# Fitting a nanobody to a helical site on a Methanimicrococcus regulator

A patch of hydrophobic side chains with charges along its edge poses a chemical problem: a binder has to cover the greasy part without stranding the charged groups away from water or a partner. This largely helical site on a transcriptional regulator from Methanimicrococcus was such a surface, with isoleucines and a methionine lying beside aspartates and a lysine.

The target sequence, possibly a single domain of the protein: MEELAGFVNGSVNRRKVLEILESKGATEPKRVAKIARLIPSATNKILQELEENGLVQKTADGKVELSADGKIIIDYTRAL

The starting nanobody (VHH): EVQLVESGGGLVQAGGSLRLSCVASGISVEGRGMAWYRQPPGNERDWVATIGEKIIMYADSVKGRFTVSRDNAKNTLYLQMNSLEPEDTATYYCWDYDTKIWGQGTLVTVSS

The predicted pose of the binder on its target:
């Protein structure tokens, strides 16, 4: 658990992406990159890392969203 | 409309056990991020336990004594409380991470 919190809080960009998805809901990766002011390739790598850690998931229409665990973690790390 | 209704609170002696229930309507509890909080008399709400898809977390003060779980068929979240102490006396609330809805609370009183 603390390792996952460190994974999130140890990267400004990982936290930024999670916050965008918390605010916007299911969002296209290109739109996430634009809001985060990141290049698309960096955003896709961040999203892949987040998905591998169970914090985001893909929707059937190609968007990404927070998983249940993603919602928990962003709330948990905000309280730290 | 989403509602969370807690029950199972009551008076119990120190060292005893109690199971709280949180029945959800308007949402499914399956795979959902939900939590238990408690508010001791005259104090602020404190986090107790969280259950998600793969995440299960406990506050240090309850770790090893409390277990959060759910029954998807009954659409219900549980808090099993063992080895209760007078310091566990509080109103216990169920909370949903997605909608940010609270239940009404159920009072647990632990006597010495």
């Amino acid at each position: 658990m603390e390792e996952l919190a460190g994974f999130v809080n140890g990267s400004v960009n990982r936290r930024k992406v999670l916050e965008i998805l918390e605010s916007k809901g299911a969002t296209e990766p290109k739109r996430v990159a634009k809001i985060a002011r990141l290049i698309p390739s960096a955003t896709n790598k961040i999203l892949q890392e987040l998905e591998e850690n169970g914090l985001v998931q893909k929707t059937a229409d190609g968007k990404v969203e927070l998983s249940a665990d993603g919602k928990i973690i962003i709330d948990y790390t905000r309280a730290l | 409309e989403v509602q969370l209704v807690e029950s199972g609170g009551g008076l119990v002696q120190a060292g005893g056990s109690l199971r709280l229930s949180c029945v959800a309507s308007g949402i499914s509890v399956e795979g959902r991020g939900m939590a238990w909080y408690r508010q001791p008399p005259g104090n602020e709400r404190d986090w107790v336990a969280t259950i998600g898809e793969k995440i299960i977390m406990y506050a240090d003060s309850v770790k090893g004594r409390f277990t959060v779980s759910r029954d998807n068929a009954k659409n219900t979240l549980y808090l099993q409380m063992n080895s209760l102490e007078p310091e566990d006396t509080a109103t216990y609330y169920c909370w949903d991470y997605d909608t940010k809805i609270w239940g009404q609370g159920t009072l647990v009183t632990v006597s010495s």

Residues were numbered sequentially along each chain, not by an antibody scheme. All structures and outcomes here were computed predictions, and no binding was measured.

At the start, the nanobody's CDR2 loop laid Thr50, Ile55 and Met57 across a patch that included the target's Met1, Ile72, Ile73 and Tyr76, while Glu53 and Lys54 in that loop made backbone hydrogen bonds to target Asp69. From CDR3, Tyr97 rested on target Ile72 and Asp75, and Asp98 formed a salt bridge with target Lys71.

1. Mutating arginine 32 to lysine and glycine 52 to histidine made predicted binding much weaker than in the starting design. Arg32 had grazed target Ala68, and Gly52 had grazed target Asp69 and Ile72. The variant could not be placed reliably on the target. A histidine ring may have been too bulky there, but the two mutations were not separated.

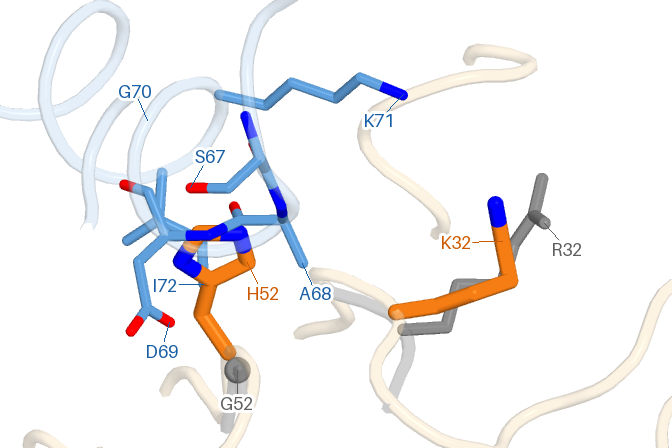
Glycine 52 to histidine and arginine 32 to lysine, overlaid on the earlier pose by target Ser67 through Ile72, with old side chains gray, new ones orange and target residues blue. Dashes in these pictures mark polar contacts in a single prediction; the description keeps to bonds found in a majority of the models.

2. Changing glutamate 53 to asparagine left predicted binding about the same, and the starting design remained the running best. The hydrogen bond to target Asp69 survived, as suits a bond made through the backbone, although the binder's Ile55 lost contact with target Ile73.

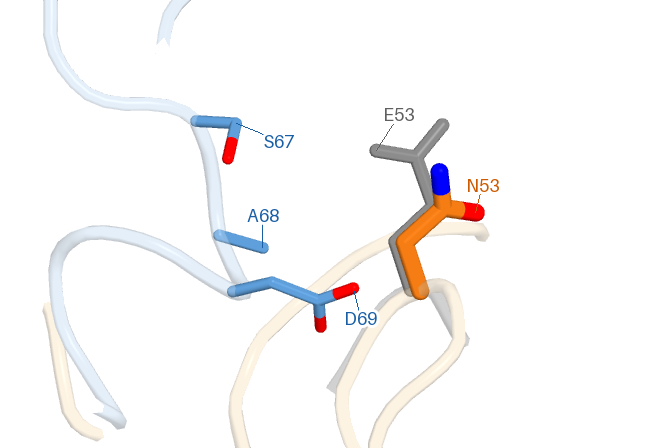
Glutamate 53 to asparagine, beside target Ser67, Ala68 and Asp69.

3. With aspartate 98 mutated to serine, predicted binding was essentially unchanged, and the mutation was not kept. The salt bridge to target Lys71 became a hydrogen bond, suggesting that a small neutral partner could serve this lysine about as well as a charged one.

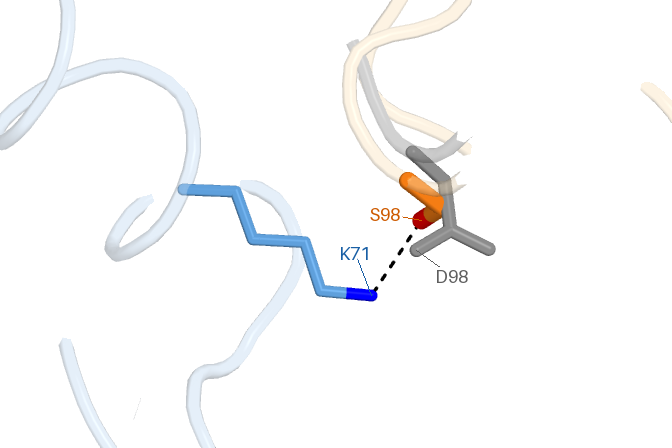
Aspartate 98 to serine, with target Lys71.

4. Tyrosine 97 to glutamine was predicted to strengthen binding, and this variant became the running best. The ring had lain against target Ile72 and Asp75, whereas glutamine settled against target Lys71. The binder's Met57 also gained contact with target Ile72. A slimmer, flexible polar side chain may have suited this charged edge better.

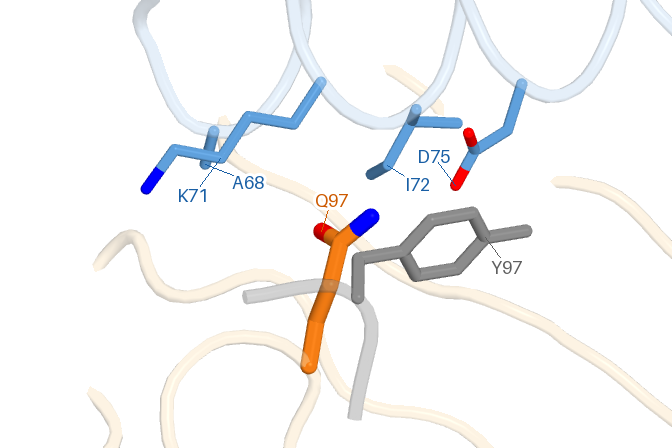
Tyrosine 97 to glutamine, among target Ala68, Lys71, Ile72 and Asp75.

5. Mutating isoleucine 55 to asparagine gave a far poorer predicted binder. In the running best, Ile55 had nestled among target Met1, Leu4, Asp69 and Ile72, with a backbone hydrogen bond to that aspartate. With asparagine, no dependable binding mode emerged. The two residues are similar in size, so the likely cost was putting a polar amide into mostly hydrophobic surroundings.

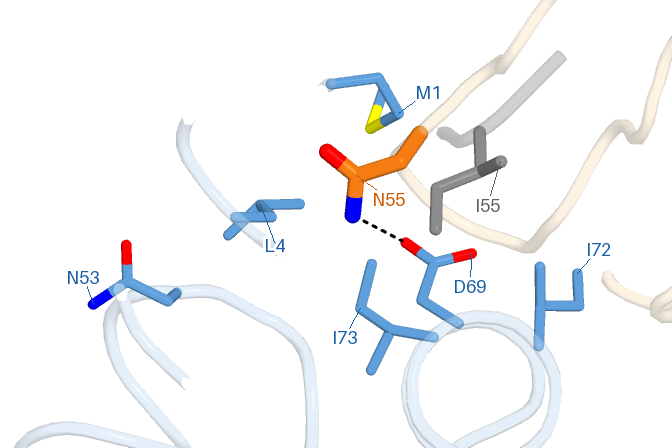
Isoleucine 55 to asparagine, with the target's Met1, Leu4, Asn53, Asp69, Ile72 and Ile73.

6. A variant combining glycine 52 to phenylalanine with isoleucine 55 to methionine was expected to be a much weaker binder. Gly52 had sat close to target Asp69 and Ile72, and Ile55 had covered the hydrophobic patch, but now the whole complex was uncertain. Methionine preserved hydrophobicity, so crowding by the ring or loss of isoleucine's branched shape were plausible causes.

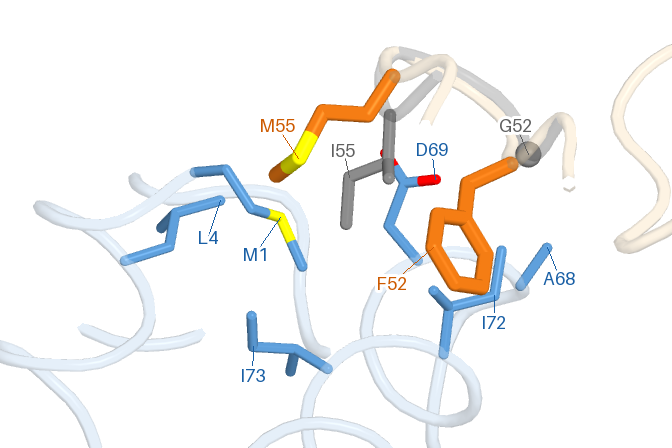
Glycine 52 to phenylalanine and isoleucine 55 to methionine, overlaid on the earlier pose near target Met1, Leu4, Asp69 and Ile72.

7. Pairing isoleucine 55 to asparagine with aspartate 98 to glutamine was predicted to weaken binding greatly. No convincing arrangement replaced the one in which Ile55 met the hydrophobic patch and Asp98 paired with target Lys71. Asn55 alone had been enough for such a loss, so little could be learned about Gln98.

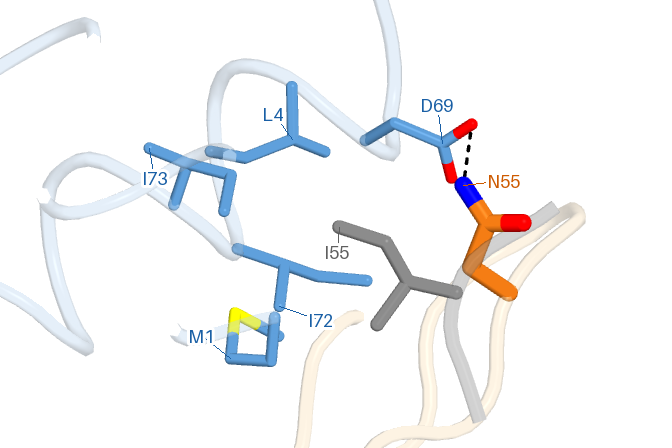
Isoleucine 55 to asparagine, facing target Met1, Leu4, Asp69, Ile72 and Ile73.

8. Glycine 52 to asparagine, by itself, made predicted binding much weaker. Glycine had only brushed target Asp69 and Ile72, yet replacing it left the nanobody without a well-defined position. Its value probably lay in having no side chain, which can permit a close approach or an unusual backbone turn.

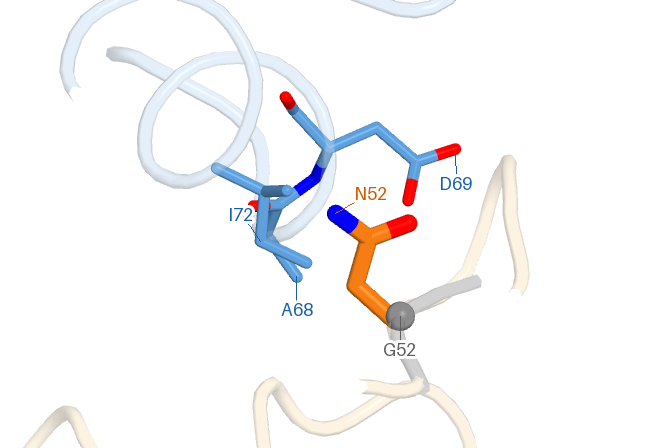
Glycine 52 to asparagine, overlaid on the earlier pose beside target Ala68, Asp69 and Ile72.

9. Isoleucine 51 to phenylalanine, together with lysine 54 to leucine, produced a poorer predicted binder. Position 51 still skimmed target Ile72, and position 54 kept its backbone hydrogen bond to target Asp69. These contacts did not explain the decline.

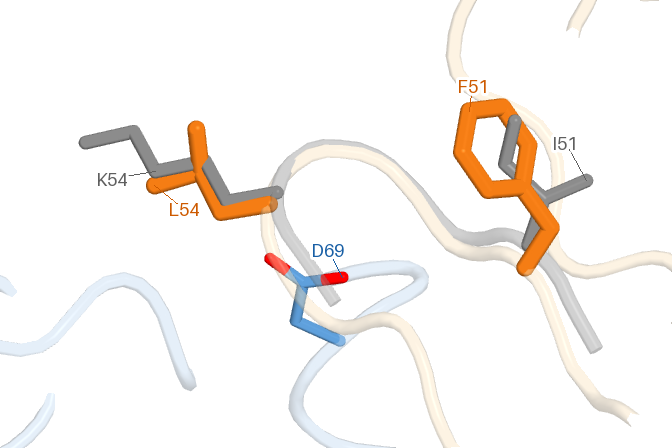
Isoleucine 51 to phenylalanine and lysine 54 to leucine, with target Asp69.

10. Predicted binding was weaker after mutating isoleucine 51 to leucine and aspartate 98 to tyrosine. Leucine retained the faint contact with target Ile72, but tyrosine gave up the salt bridge and hardly reached target Lys71. Losing a polar partner for that lysine may have mattered, though Leu51 could also have contributed.

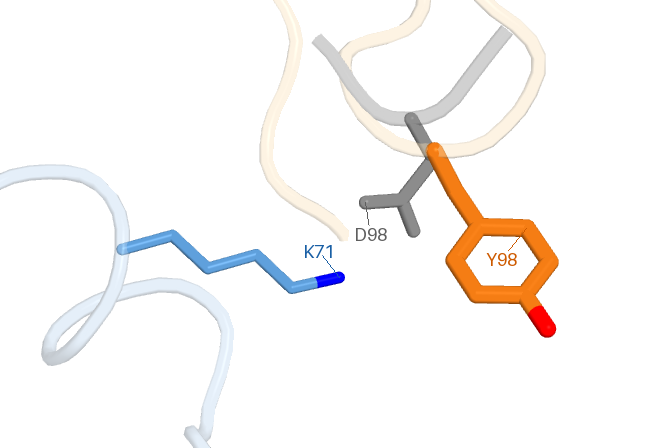
Aspartate 98 to tyrosine, beside target Lys71.

11. Changing isoleucine 51 to valine and glycine 52 to alanine was predicted to weaken binding. Valine stayed at the fringe of target Ile72, while alanine pressed against target Ala68 and Asp69, making fuller contact than glycine had. Even a methyl group may have crowded this spot, although its effect could not be separated from valine's.

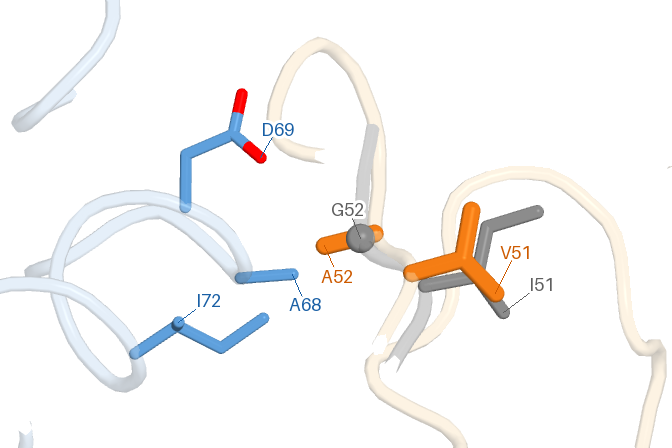
Isoleucine 51 to valine and glycine 52 to alanine, near target Ala68, Asp69 and Ile72.

12. The variant carrying lysine 54 to tyrosine and glutamine 97 to glutamate was expected to be a weaker binder. Position 54 kept its backbone bond to target Asp69, and position 97 still leaned on target Lys71. However, glutamate brought a negative charge close to target Asp75. Repulsion was a reasonable explanation, with the loss of the binder's Lys54 another possibility.

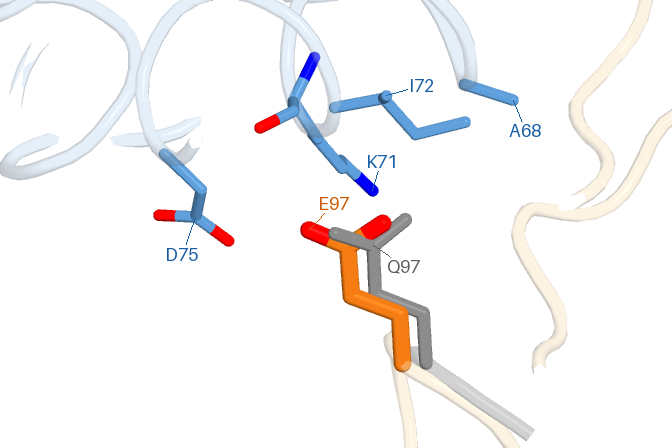
Glutamine 97 to glutamate, among target Ala68, Lys71, Ile72 and Asp75.

13. Serine 28 to aspartate plus glutamine 97 to tyrosine gave a poorer predicted binder. Neither residue at position 28 made lasting contact with the target. Position 97 moved from target Lys71 back to Ile72 and Asp75, the binder's Met57 lost target Ile72, and its Glu53 gained target Ala68. Undoing the mutation from variant 4 probably accounted for the decline.

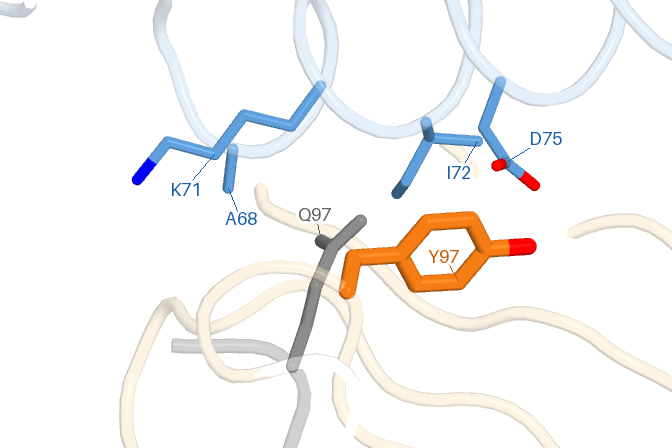
Glutamine 97 to tyrosine, with target Ala68, Lys71, Ile72 and Asp75.

14. Mutating glycine 33 to asparagine and glycine 52 to asparagine made predicted binding far weaker. Between them, the glycines had lightly touched target Ala68, Asp69 and Ile72, and the variant had no trustworthy placement. Because Asn52 alone had done the same, the effect of Asn33 remained unknown.

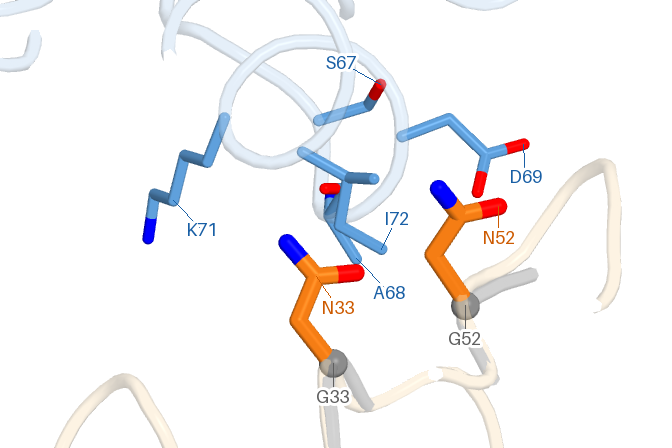
Glycines 33 and 52 to asparagine, overlaid on the earlier pose by target Ser67, Ala68, Asp69, Lys71 and Ile72.

15. Mutating glycine 33 to alanine and glutamate 53 to asparagine made predicted binding stronger, and both joined Gln97 in the running best. Alanine sat against target Ala68 and Ile72, which glycine had scarcely reached, and Asn53 kept the backbone bond to target Asp69. Elsewhere in the binder, Gln97 gained a hydrogen bond to target Asp75, while Met57 lost contact with target Ile72. Since Asn53 had been neutral in the starting design, alanine's methyl group filling a small hydrophobic gap was the likelier cause.

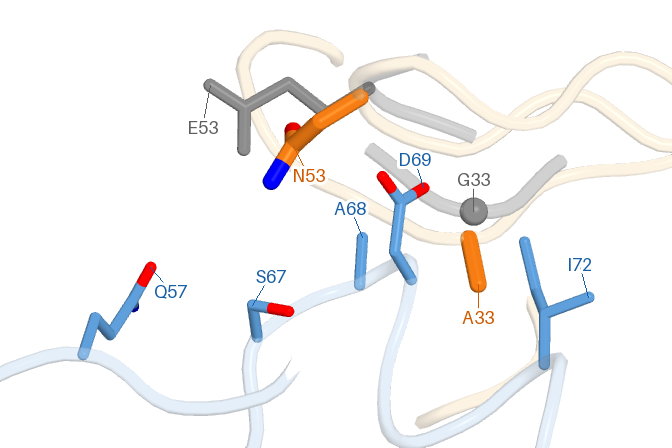
Glycine 33 to alanine and glutamate 53 to asparagine, near target Ser67, Ala68, Asp69 and Ile72.

16. Glycine 31 to lysine with lysine 54 to glycine yielded a much poorer predicted binder than the new running best. Position 31 still grazed target Ala68, and the backbone bond from position 54 to target Asp69 persisted, so the contacts offered no explanation. Glycine might have loosened CDR2, but neither mutation was tested alone.

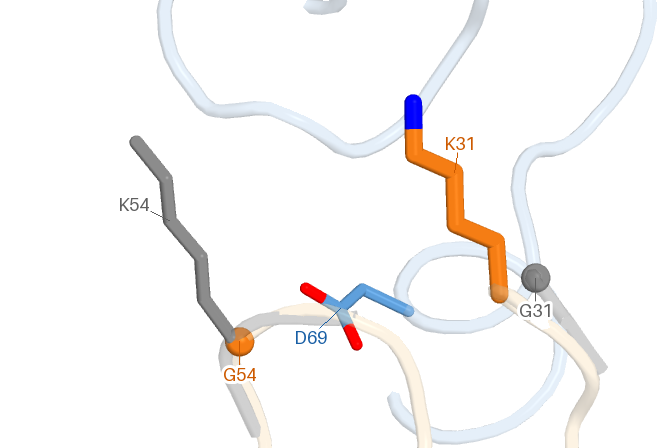
Glycine 31 to lysine and lysine 54 to glycine, with target Asp69.

The best design overall was variant 15, which carried glycine 33 to alanine, glutamate 53 to asparagine and tyrosine 97 to glutamine. It was expected to be a much stronger binder than the starting nanobody, and its interface was modelled with confidence.

Its sequence: EVQLVESGGGLVQAGGSLRLSCVASGISVEGRAMAWYRQPPGNERDWVATIGNKIIMYADSVKGRFTVSRDNAKNTLYLQMNSLEPEDTATYYCWDQDTKIWGQGTLVTVSS

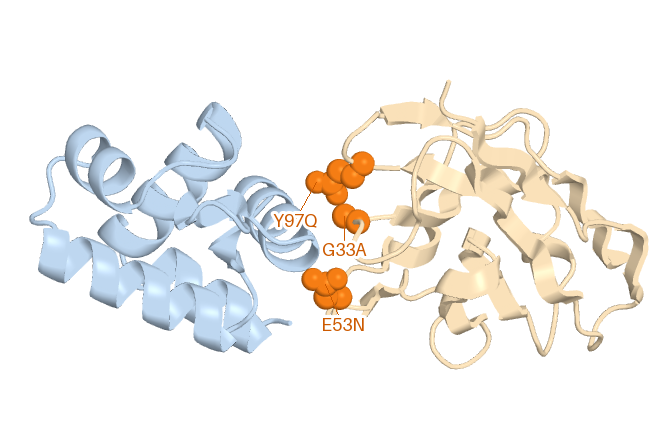
The whole final complex, with the target pale blue, the binder pale orange and the side chains that differ from the start as orange spheres.

The predictions favored a binder with a hydrophobic center in CDR2. Ile55 covered target Met1, Leu4, Ile72 and Ile73, supported by Thr50 on target Ile72 and Met57 on target Met1 and Tyr76. Backbone hydrogen bonds from binder positions 53 to 55 held target Asp69, with either glutamate or asparagine acceptable at 53. Where the nanobody approached the helix, small residues were preferred: glycine at 52 and, probably, alanine at 33. At the charged edge, the predictions favored neutral glutamine at 97 beside target Asp75, and aspartate or serine at 98 for target Lys71.

They argued against a polar residue such as asparagine at binder position 55, added bulk at 52 and tyrosine at 97. More tentatively, because these mutations came in pairs, they also disfavored a negative charge at 97, tyrosine at 98, and replacing the binder's Ile51 or Lys54.